A binder for this site on the DUF7674 domain-containing protein from Cytophagales must meet two kinds of chemistry at once. The target's helices present aromatic rings, while charged side chains and loops lie close by. The problem is to cover the nonpolar surface while giving nearby polar groups suitable partners or access to water. All structures and outcomes described here are computed, and none has been measured.

Target sequence: MKNEISRNELLNILANRIPEARREFMRMPDQLSVAAILNKLFDITASLISQHKFRVVKRCLLVAEDLLKEGDHDIRTSLKTVYMYRLATLLYKRDAQSEFVHFLLPIGLRTEFHRNTYPDE

Starting minibinder, 89 residues: MSKKEKQEIQMKEQYKEIMRVFRMLAKKFGLGDKIKEFEKIAKLLVKKVAKGEVSDDFLEKFFKKALKAGATGKQKDYKEVMDHLKKLE

A model of the two together, with the target as the first chain:
Amino acid sequence: MKNEISRNELLNILANRIPEARREFMRMPDQLSVAAILNKLFDITASLISQHKFRVVKRCLLVAEDLLKEGDHDIRTSLKTVYMYRLATLLYKRDAQSEFVHFLLPIGLRTEFHRNTYPDE
Amino acid sequence: MSKKEKQEIQMKEQYKEIMRVFRMLAKKFGLGDKIKEFEKIAKLLVKKVAKGEVSDDFLEKFFKKALKAGATGKQKDYKEVMDHLKKLE
Repeated sequence: MKNEISRNELLNILANRIPEARREFMRMPDQLSVAAILNKLFDITASLISQHKFRVVKRCLLVAEDLLKEGDHDIRTSLKTVYMYRLATLLYKRDAQSEFVHFLLPIGLRTEFHRNTYPDE
Repeated sequence: MSKKEKQEIQMKEQYKEIMRVFRMLAKKFGLGDKIKEFEKIAKLLVKKVAKGEVSDDFLEKFFKKALKAGATGKQKDYKEVMDHLKKLE
């Protein structure tokens, strides 16, 4: 528990790690659930993919990776059930953009994607 | 897990992703005899990516060209994939 990222820190961490999206995170109401915040992170990630802004996509993936490792239980659970669920749905298309995003996945997110898609492997 | 171990796992998974695409191309164009060459190119590409020597634009174009070639089955589209990959050398 000590040194885990809490819900209270989440918006500031996202704004700092993804400067291109700082305004979008800073305008969110303070009382939003972790799930709502991580849905917003996914919406931003998907938009950046469609815009071919893969430098910023990599920042989104890396902060999601760090939240999976260092977040409290609520953050880690919501990362898996909200962010990774929606990302897996996007990656299931296997079009050119989704293949490239799959190539970019950090190890922890890759493991979660594999668990959702290929439970036997 | 150490940084070295994480990098090795990442490279193995990235290699599998590239080889999935190359095996799709080999099936589409009857290139079973080129699988060993594709393995060599895939290893080179992953190594260069790990060293930061490959741009995101190059990688995105590779997946785009390769998936187009797989969809069309046209030799000109396959040639575009291979011409793109020659830039690694």

The binder approaches the site with its first and third helices. Every change is made in the binder and judged against the parent, the best design up to that point.

## Trial 1: Gln14Phe

Gln14, in the first helix, lies against the target's Phe103 and hydrogen-bonds to its backbone. Gln14Phe is a large predicted loss for binding, and the starting design remains the parent.

The variant cannot be placed reliably on the target, so its contacts are unknown. Phenylalanine has no side-chain group that can form the hydrogen bond, and its bulk may also fit poorly here.

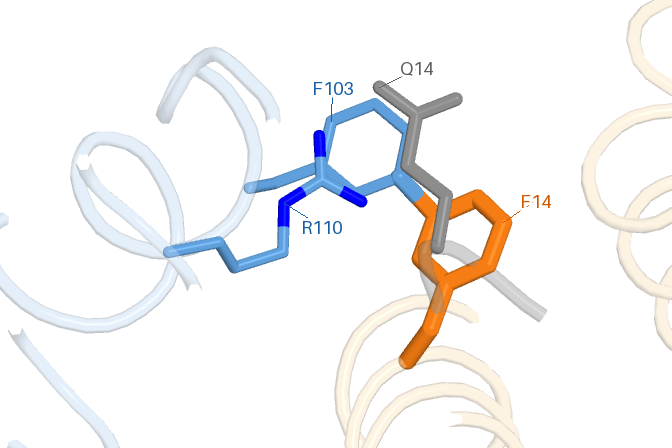
Gln14Phe near target Phe103 and Arg110, with the old side chain gray, the new one orange and target residues blue. Dashes in these pictures mark polar contacts in a single prediction; a bond that most other predictions lack is treated as absent in the text.

## Trial 2: Leu59Ile

Leu59, in the third helix, rests against the target's Phe100 and Phe103. Judged against the parent, the Leu59Ile variant's predicted hold on the target is looser, and the change is dropped.

Isoleucine touches the same rings, although binder Glu60 no longer lies against target His52. Moving the side-chain branch nearer the backbone may disturb the local fit, even though size and hydrophobicity are conserved.

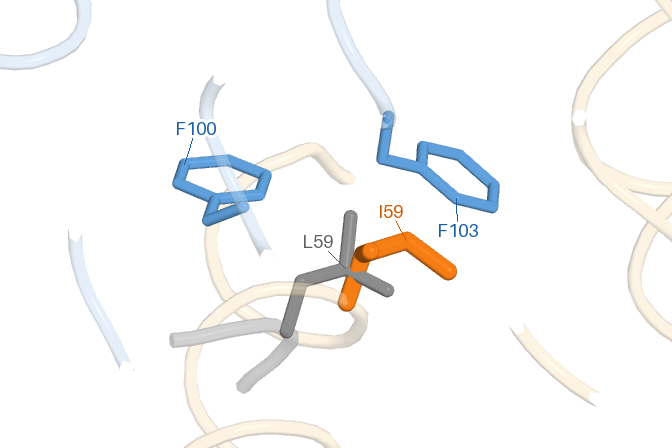
Leu59Ile beside target Phe100 and Phe103.

## Trial 3: Gln14Trp/Lys64Pro

Gln14 contacts the ring and backbone of target Phe103, while Lys64, in the third helix, only grazes target Ala96. The Gln14Trp/Lys64Pro variant is predicted to perform far worse than the parent, and neither change is kept.

Trp14 preserves both interactions with Phe103, and Pro64 settles against Ala96. However, binder Asp56 loses contact with target Phe100, and binder Glu60 no longer rests on target His52. Proline lacks the amide hydrogen needed within a helix and may distort this one, but the trial cannot separate its effect from that of the large tryptophan.

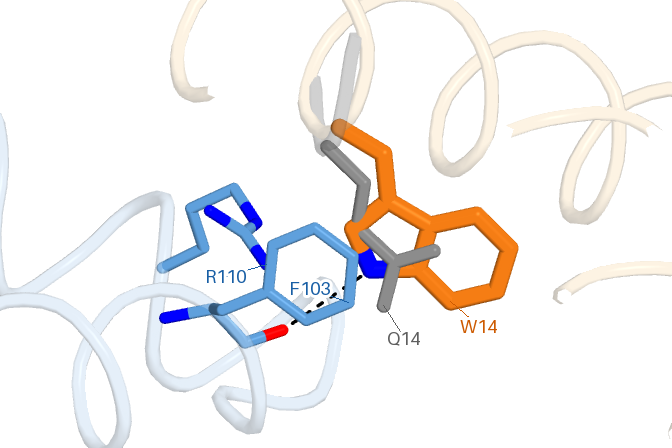
Gln14Trp with target Phe103 and Arg110.

## Trial 4: Asp56Ala

Asp56, in the third helix, forms a salt bridge with the target's Lys58 and touches its Phe54 and Phe100. Following Asp56Ala, the target is expected to be bound far less well than by the parent, so aspartate stays.

No dependable arrangement of the complex emerges. Alanine removes both the charge and much of the side chain, suggesting that the salt bridge, the adjoining contacts or both help to position this helix.

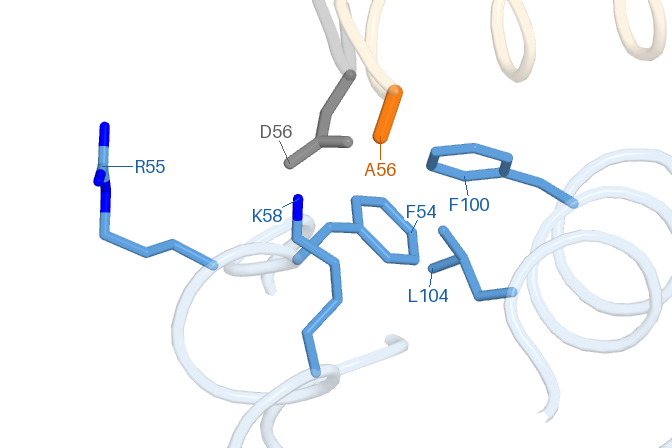
Asp56Ala, laid onto the parent's pose, with target Phe54, Arg55, Lys58, Phe100 and Leu104.

## Trial 5: Glu17Ile

Glu17, in the first helix, forms a salt bridge with target Arg94 and both touches and hydrogen-bonds to target His102. It also lies near the like charge of target Glu99. The model suggests that Glu17Ile leaves affinity higher than before, and this variant becomes the parent.

Ile17 lies against His102 and Phe103. The old polar bonds disappear, as do the contacts of binder Glu60 with target His52 and binder Leu67 with target Asp95. Relief of repulsion and added nonpolar contact probably outweigh these losses. A salt bridge need not be worth keeping when the same charge also has an unfavorable neighbor.

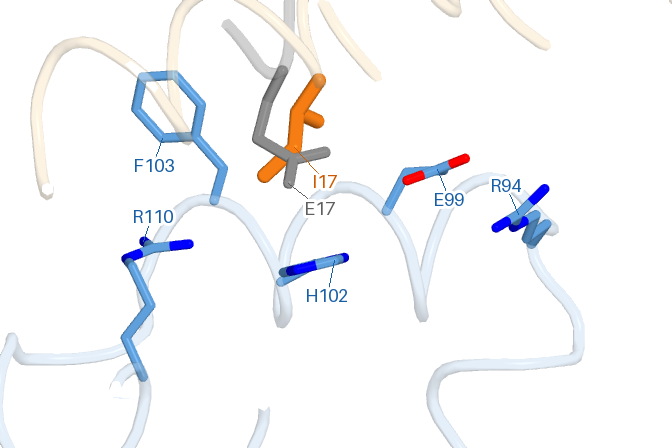
Glu17Ile among target Arg94, Glu99, His102, Phe103 and Arg110.

## Trial 6: Met11Glu/Glu13Ala

Both positions belong to the first helix, where Met11 has no lasting contact with the target and Glu13 lies against target Arg110. Met11Glu/Glu13Ala is a predicted gain for binding, and both changes pass into the new parent.

Glu11 also makes no steady contact, and Ala13 still touches Arg110. Binder Glu60 regains a hydrogen bond to target His52, while binder Lys6 leaves target Ile107. These contacts do not readily explain the gain. Alanine favors helices and glutamate suits exposed surfaces, but neither change can be credited alone.

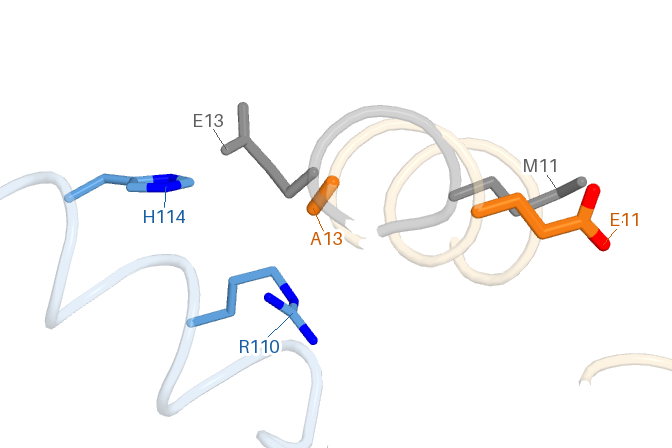
Met11Glu/Glu13Ala with target Arg110 and His114.

## Trial 7: Leu67Ile

Leu67, in the third helix, touches the target's Ala96. Compared with the parent, the Leu67Ile variant's modelled hold is neither firmer nor looser, and leucine is retained.

Isoleucine makes the same contact. In this pose, the modest encounter with Ala96 apparently accepts either shape of hydrophobic side chain.

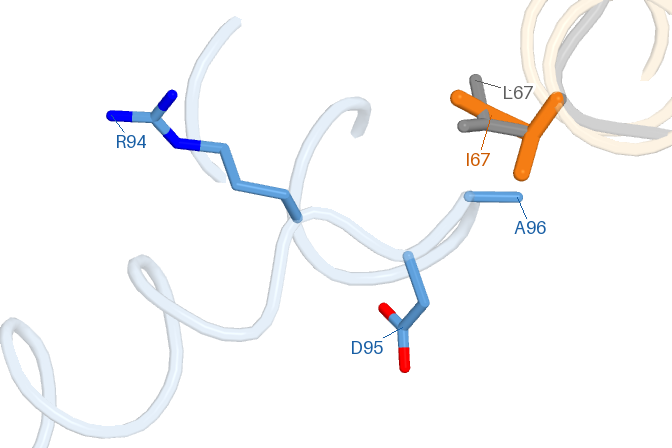
Leu67Ile near target Arg94, Asp95 and Ala96.

## Trial 8: Phe63Leu

Phe63, in the third helix, contacts target Ala96, Glu99, Phe100 and Phe103. In the prediction, the Phe63Leu variant performs worse against the target than the parent, and it is set aside.

Leu63 keeps Glu99 and Phe100 but loses Ala96 and Phe103. Elsewhere, binder Leu67 picks up target Asp95, and binder Arg20 loses a hydrogen bond to target His102. Leucine probably lacks the reach to cover this patch.

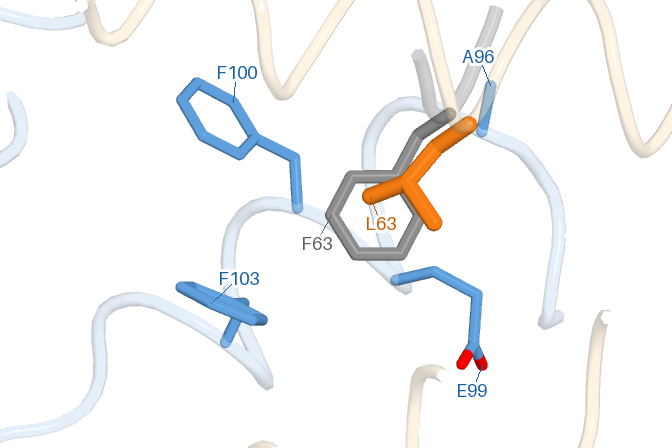
Phe63Leu with target Ala96, Glu99, Phe100 and Phe103.

## Trial 9: Phe63Met

The parent's Phe63 again spans target Ala96, Glu99, Phe100 and Phe103. Following Phe63Met, the target is expected to be bound better than by the parent, and the change is carried forward.

The binder shifts, and Met63 lies among target Phe54, Phe100, Phe103 and Leu104. Binder Lys6 returns to target Ile107, and binder Ile17 gains contact with target Glu99 and Phe103. Binder Arg20 gives up its contacts with target Arg94 and His102, and binder Leu59 leaves Phe100. Methionine is long, unbranched and flexible, which probably lets it enter a hydrophobic cluster that suits a rigid ring or branched leucine less well.

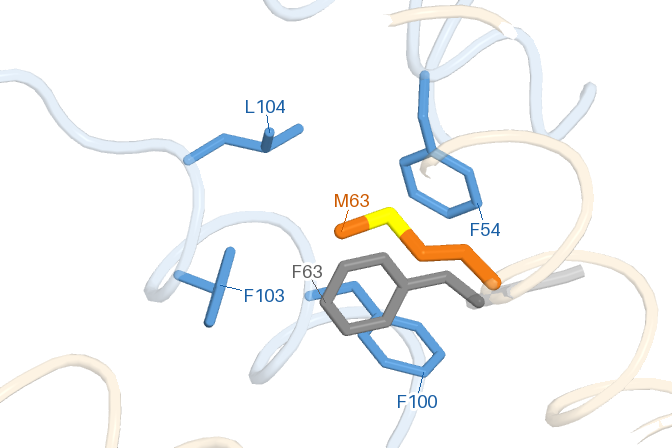
Phe63Met with target Phe54, Phe100, Phe103 and Leu104, the old binder laid onto the new pose.

## Trial 10: Ala13Tyr

Ala13 sits against the target's Arg110. The model suggests that Ala13Tyr leaves affinity about where it was, so the parent keeps alanine.

Tyr13 retains Arg110 and reaches target His102, touching it and forming a hydrogen bond. Meanwhile, binder Ile9 loses target Ile107. The effects may offset each other, and an added hydrogen bond often yields little when it replaces one with water.

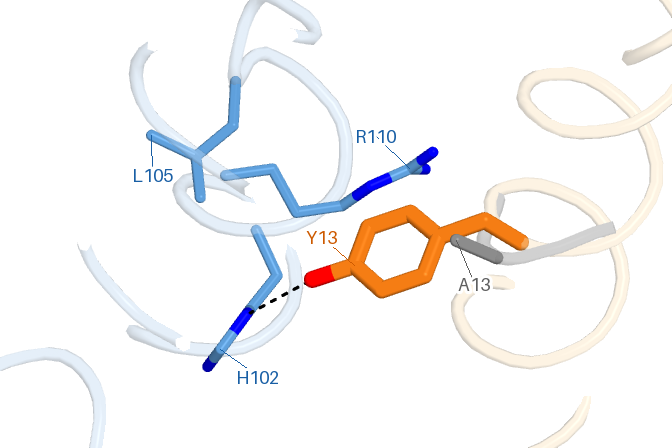
Ala13Tyr near target His102, Leu105 and Arg110.

## Trial 11: Leu67Pro

In the parent's present pose, Leu67 nestles among target His52, Phe54, Ala96, Gln97 and Phe100. Leu67Pro is a large computed loss for binding and is discarded.

Pro67 touches only Ala96. In the first helix, binder Val21 loses target Glu99, and binder Met24 loses target Asp95 and Ala96. Proline probably leaves the hollow unfilled and may also distort the third helix.

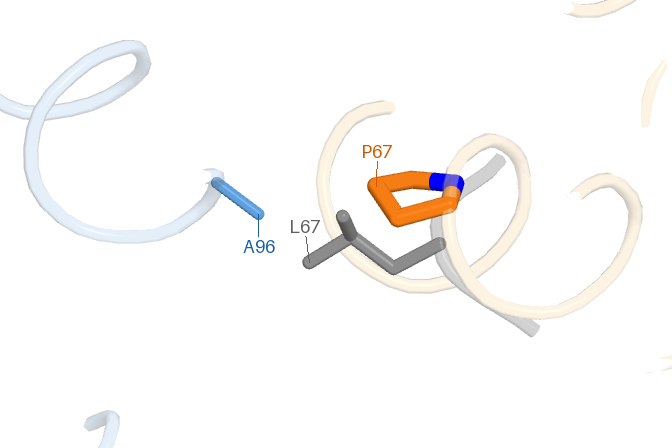
Leu67Pro beside target Ala96, the old binder laid onto the new pose.

## Trial 12: Ile18Ala

Ile18, in the first helix, meets the rings of target Phe100 and Phe103. Relative to the parent, the Ile18Ala variant's predicted hold is essentially unchanged, and isoleucine stays.

Ala18 only brushes Phe103. The larger side chain's contacts therefore seem dispensable, perhaps because neighboring binder residues also cover these rings.

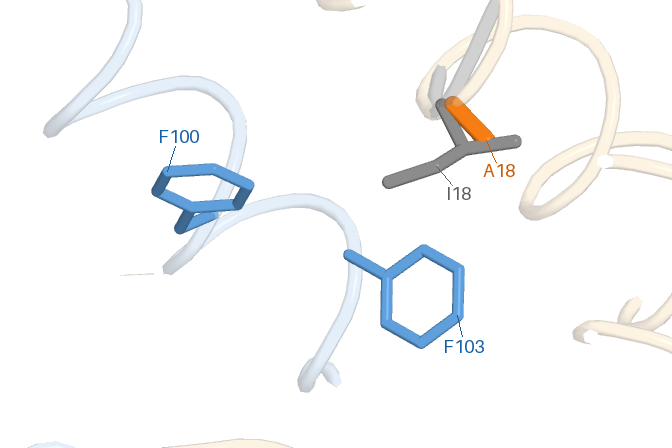
Ile18Ala facing target Phe100 and Phe103.

## Trial 13: Leu67Gln

Leu67 occupies the hollow lined by target His52, Phe54, Ala96, Gln97 and Phe100. The Leu67Gln variant is predicted to perform far worse than the parent and is not adopted.

The pose changes, and Gln67 keeps only Ala96 while hydrogen-bonding to the backbone of target Arg94. Binder Arg20, Leu59 and Glu60 gain contacts, but binder Ile17 loses target Glu99, and binder Val21 loses Glu99 and Phe100. A polar amide seems a poor substitute for leucine in this partly aromatic hollow. Isoleucine was tolerated earlier, but it is nonpolar and was tested before the binder shifted.

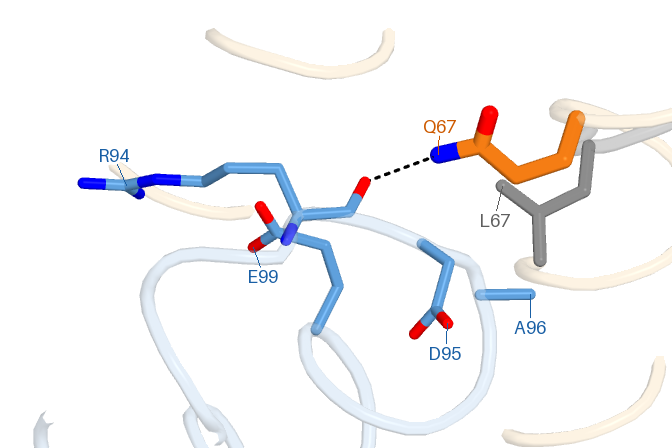
Leu67Gln with target Arg94, Asp95, Ala96 and Glu99, the old binder laid onto the new pose.

## Trial 14: Gln14Leu

Gln14 still touches target Phe103 and hydrogen-bonds to its backbone. Following Gln14Leu, the target is expected to be bound much more weakly than by the parent, and glutamine is kept.

Leu14 touches Phe103 but cannot form the hydrogen bond. The binder moves, bringing its Ile17 to target Phe100 and its Arg20 to target Ala96 and the Arg94 backbone. Binder Lys6 and Ile9 lose target Ile107, and binder Gln10 loses its bond to the backbone of target Leu105. Glutamine probably aligns this helix through a combination of slender shape and hydrogen bonding that none of its tested replacements shares.

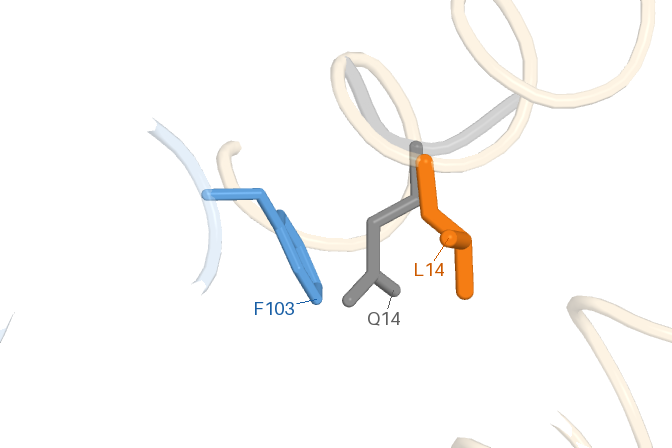
Gln14Leu beside target Phe103, the old binder laid onto the new pose.

## Trial 15: Ile18Thr

Ile18 lies against target Phe100 and Phe103. The model suggests that Ile18Thr leaves affinity far lower than before, and the parent stands.

Thr18 makes only glancing contact with Phe103. The pose shifts, separating binder Val21 from target Glu99 and binder Met24 from target Asp95 and Ala96. Since alanine was tolerated, lost bulk alone cannot explain the result. More likely, the hydroxyl is poorly accommodated in nonpolar surroundings, or threonine's weak helix preference matters.

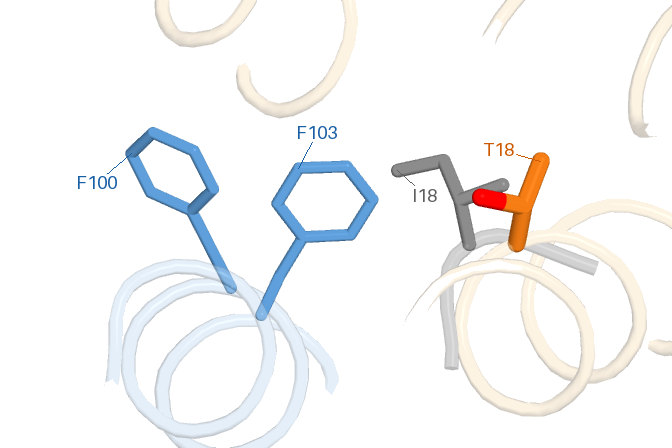
Ile18Thr facing target Phe100 and Phe103.

## Trial 16: Arg20Trp

Arg20, in the first helix, forms a salt bridge with target Glu99 while lying near the like charge of target Arg94. Arg20Trp is a severe predicted loss for binding and is rejected.

The calculation finds no trustworthy placement for the variant. Tryptophan removes the repulsion, but it also removes the salt bridge and brings a bulky ring to a charged patch. Unlike position 17, this position may need its charge, although crowding could also be responsible.

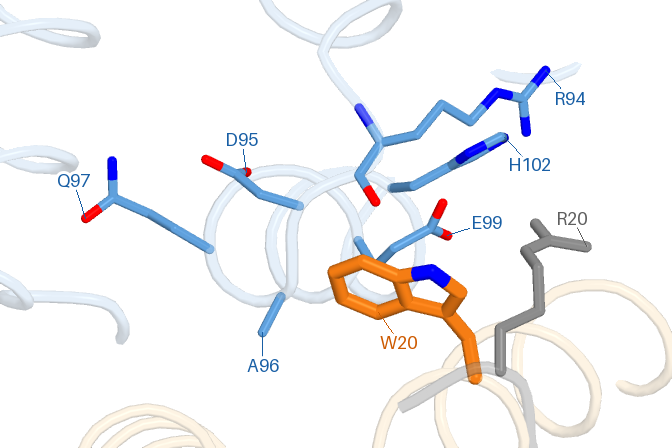
Arg20Trp, laid onto the parent's pose, with target Arg94, Asp95, Ala96, Gln97, Glu99 and His102.

## Trial 17: Val21Ala

Val21, in the first helix, rests against target Glu99 and Phe100. Judged against the parent, the Val21Ala variant's computed hold is far looser, so valine remains.

Ala21 merely skims target Ala96, and the binder is displaced. Its Ala13, Ile17 and Arg20 find new contacts, but Lys6 and Ile9 leave target Ile107, and Gln10 loses its bond to the target's Leu105 backbone. Valine's bulk probably supports the helix in a position that allows those distant contacts.

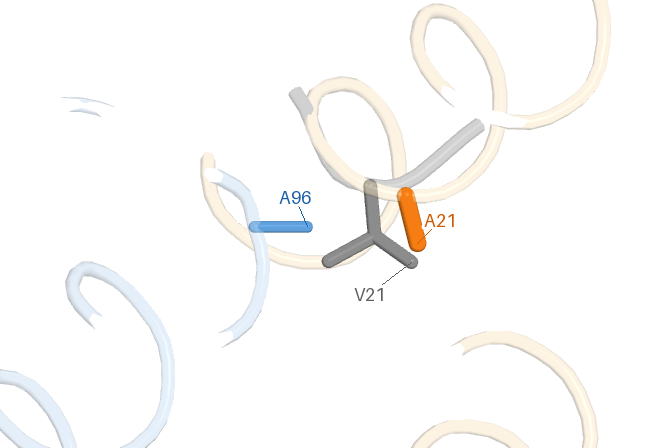
Val21Ala near target Ala96, the old binder laid onto the new pose.

## Trial 18: Met63Val

Met63 reaches target Phe54, Phe100, Phe103 and Leu104. The Met63Val variant is predicted to perform worse than the parent, and methionine is retained.

Val63 touches Phe54 and Phe100 but falls short of Phe103 and Leu104. Leucine also missed Phe103, which supports the inference that this position needs length as well as hydrophobicity.

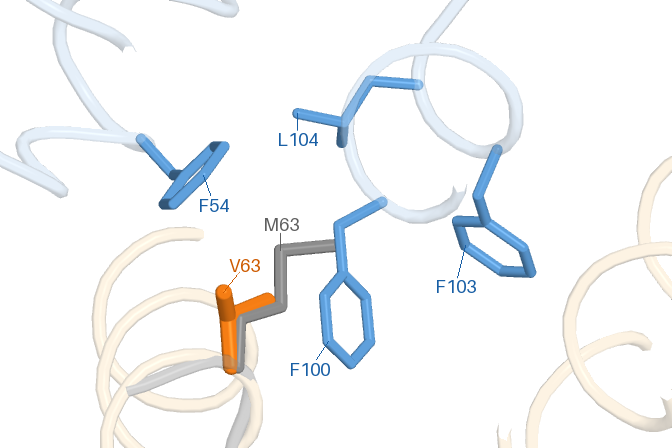
Met63Val with target Phe54, Phe100, Phe103 and Leu104.

## What the target asks of a binder

The best design overall carries Met11Glu/Glu13Ala/Glu17Ile/Phe63Met and is predicted to bind far better than the starting design, with a confidently modelled interface.

Final sequence: MSKKEKQEIQEKAQYKIIMRVFRMLAKKFGLGDKIKEFEKIAKLLVKKVAKGEVSDDFLEKFMKKALKAGATGKQKDYKEVMDHLKKLE

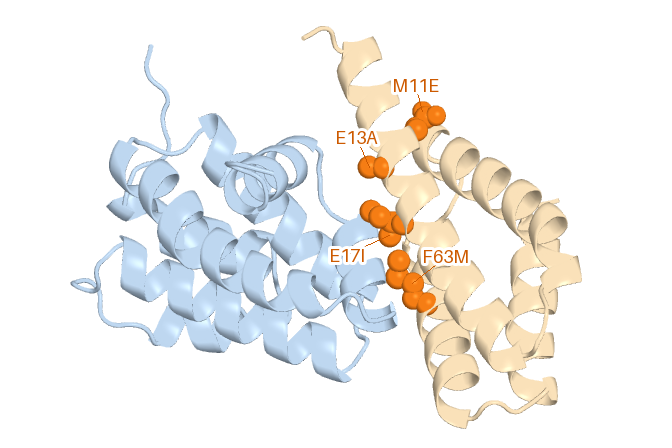
The whole final complex, with the target pale blue, the binder pale orange and side chains that differ from the start as orange spheres.

The predictions favor well-fitted nonpolar side chains around the target's Phe54, Phe100, Phe103 and Leu104. On the binder's third helix, this means long, flexible methionine at 63, leucine over isoleucine at 59, and leucine filling the hollow at 67. On the first helix, it means isoleucine over glutamate at 17 and the bulk of valine at 21. Position 18 accepts isoleucine or alanine, and position 13 accepts alanine or tyrosine.

The predictions also favor keeping particular polar partners: binder Gln14 for the backbone of target Phe103, binder Asp56 for target Lys58, and binder Arg20 for target Glu99. They weigh against nonpolar replacements for these residues, short or branched side chains at 63, threonine at 18, glutamine at 67, and proline within the third helix.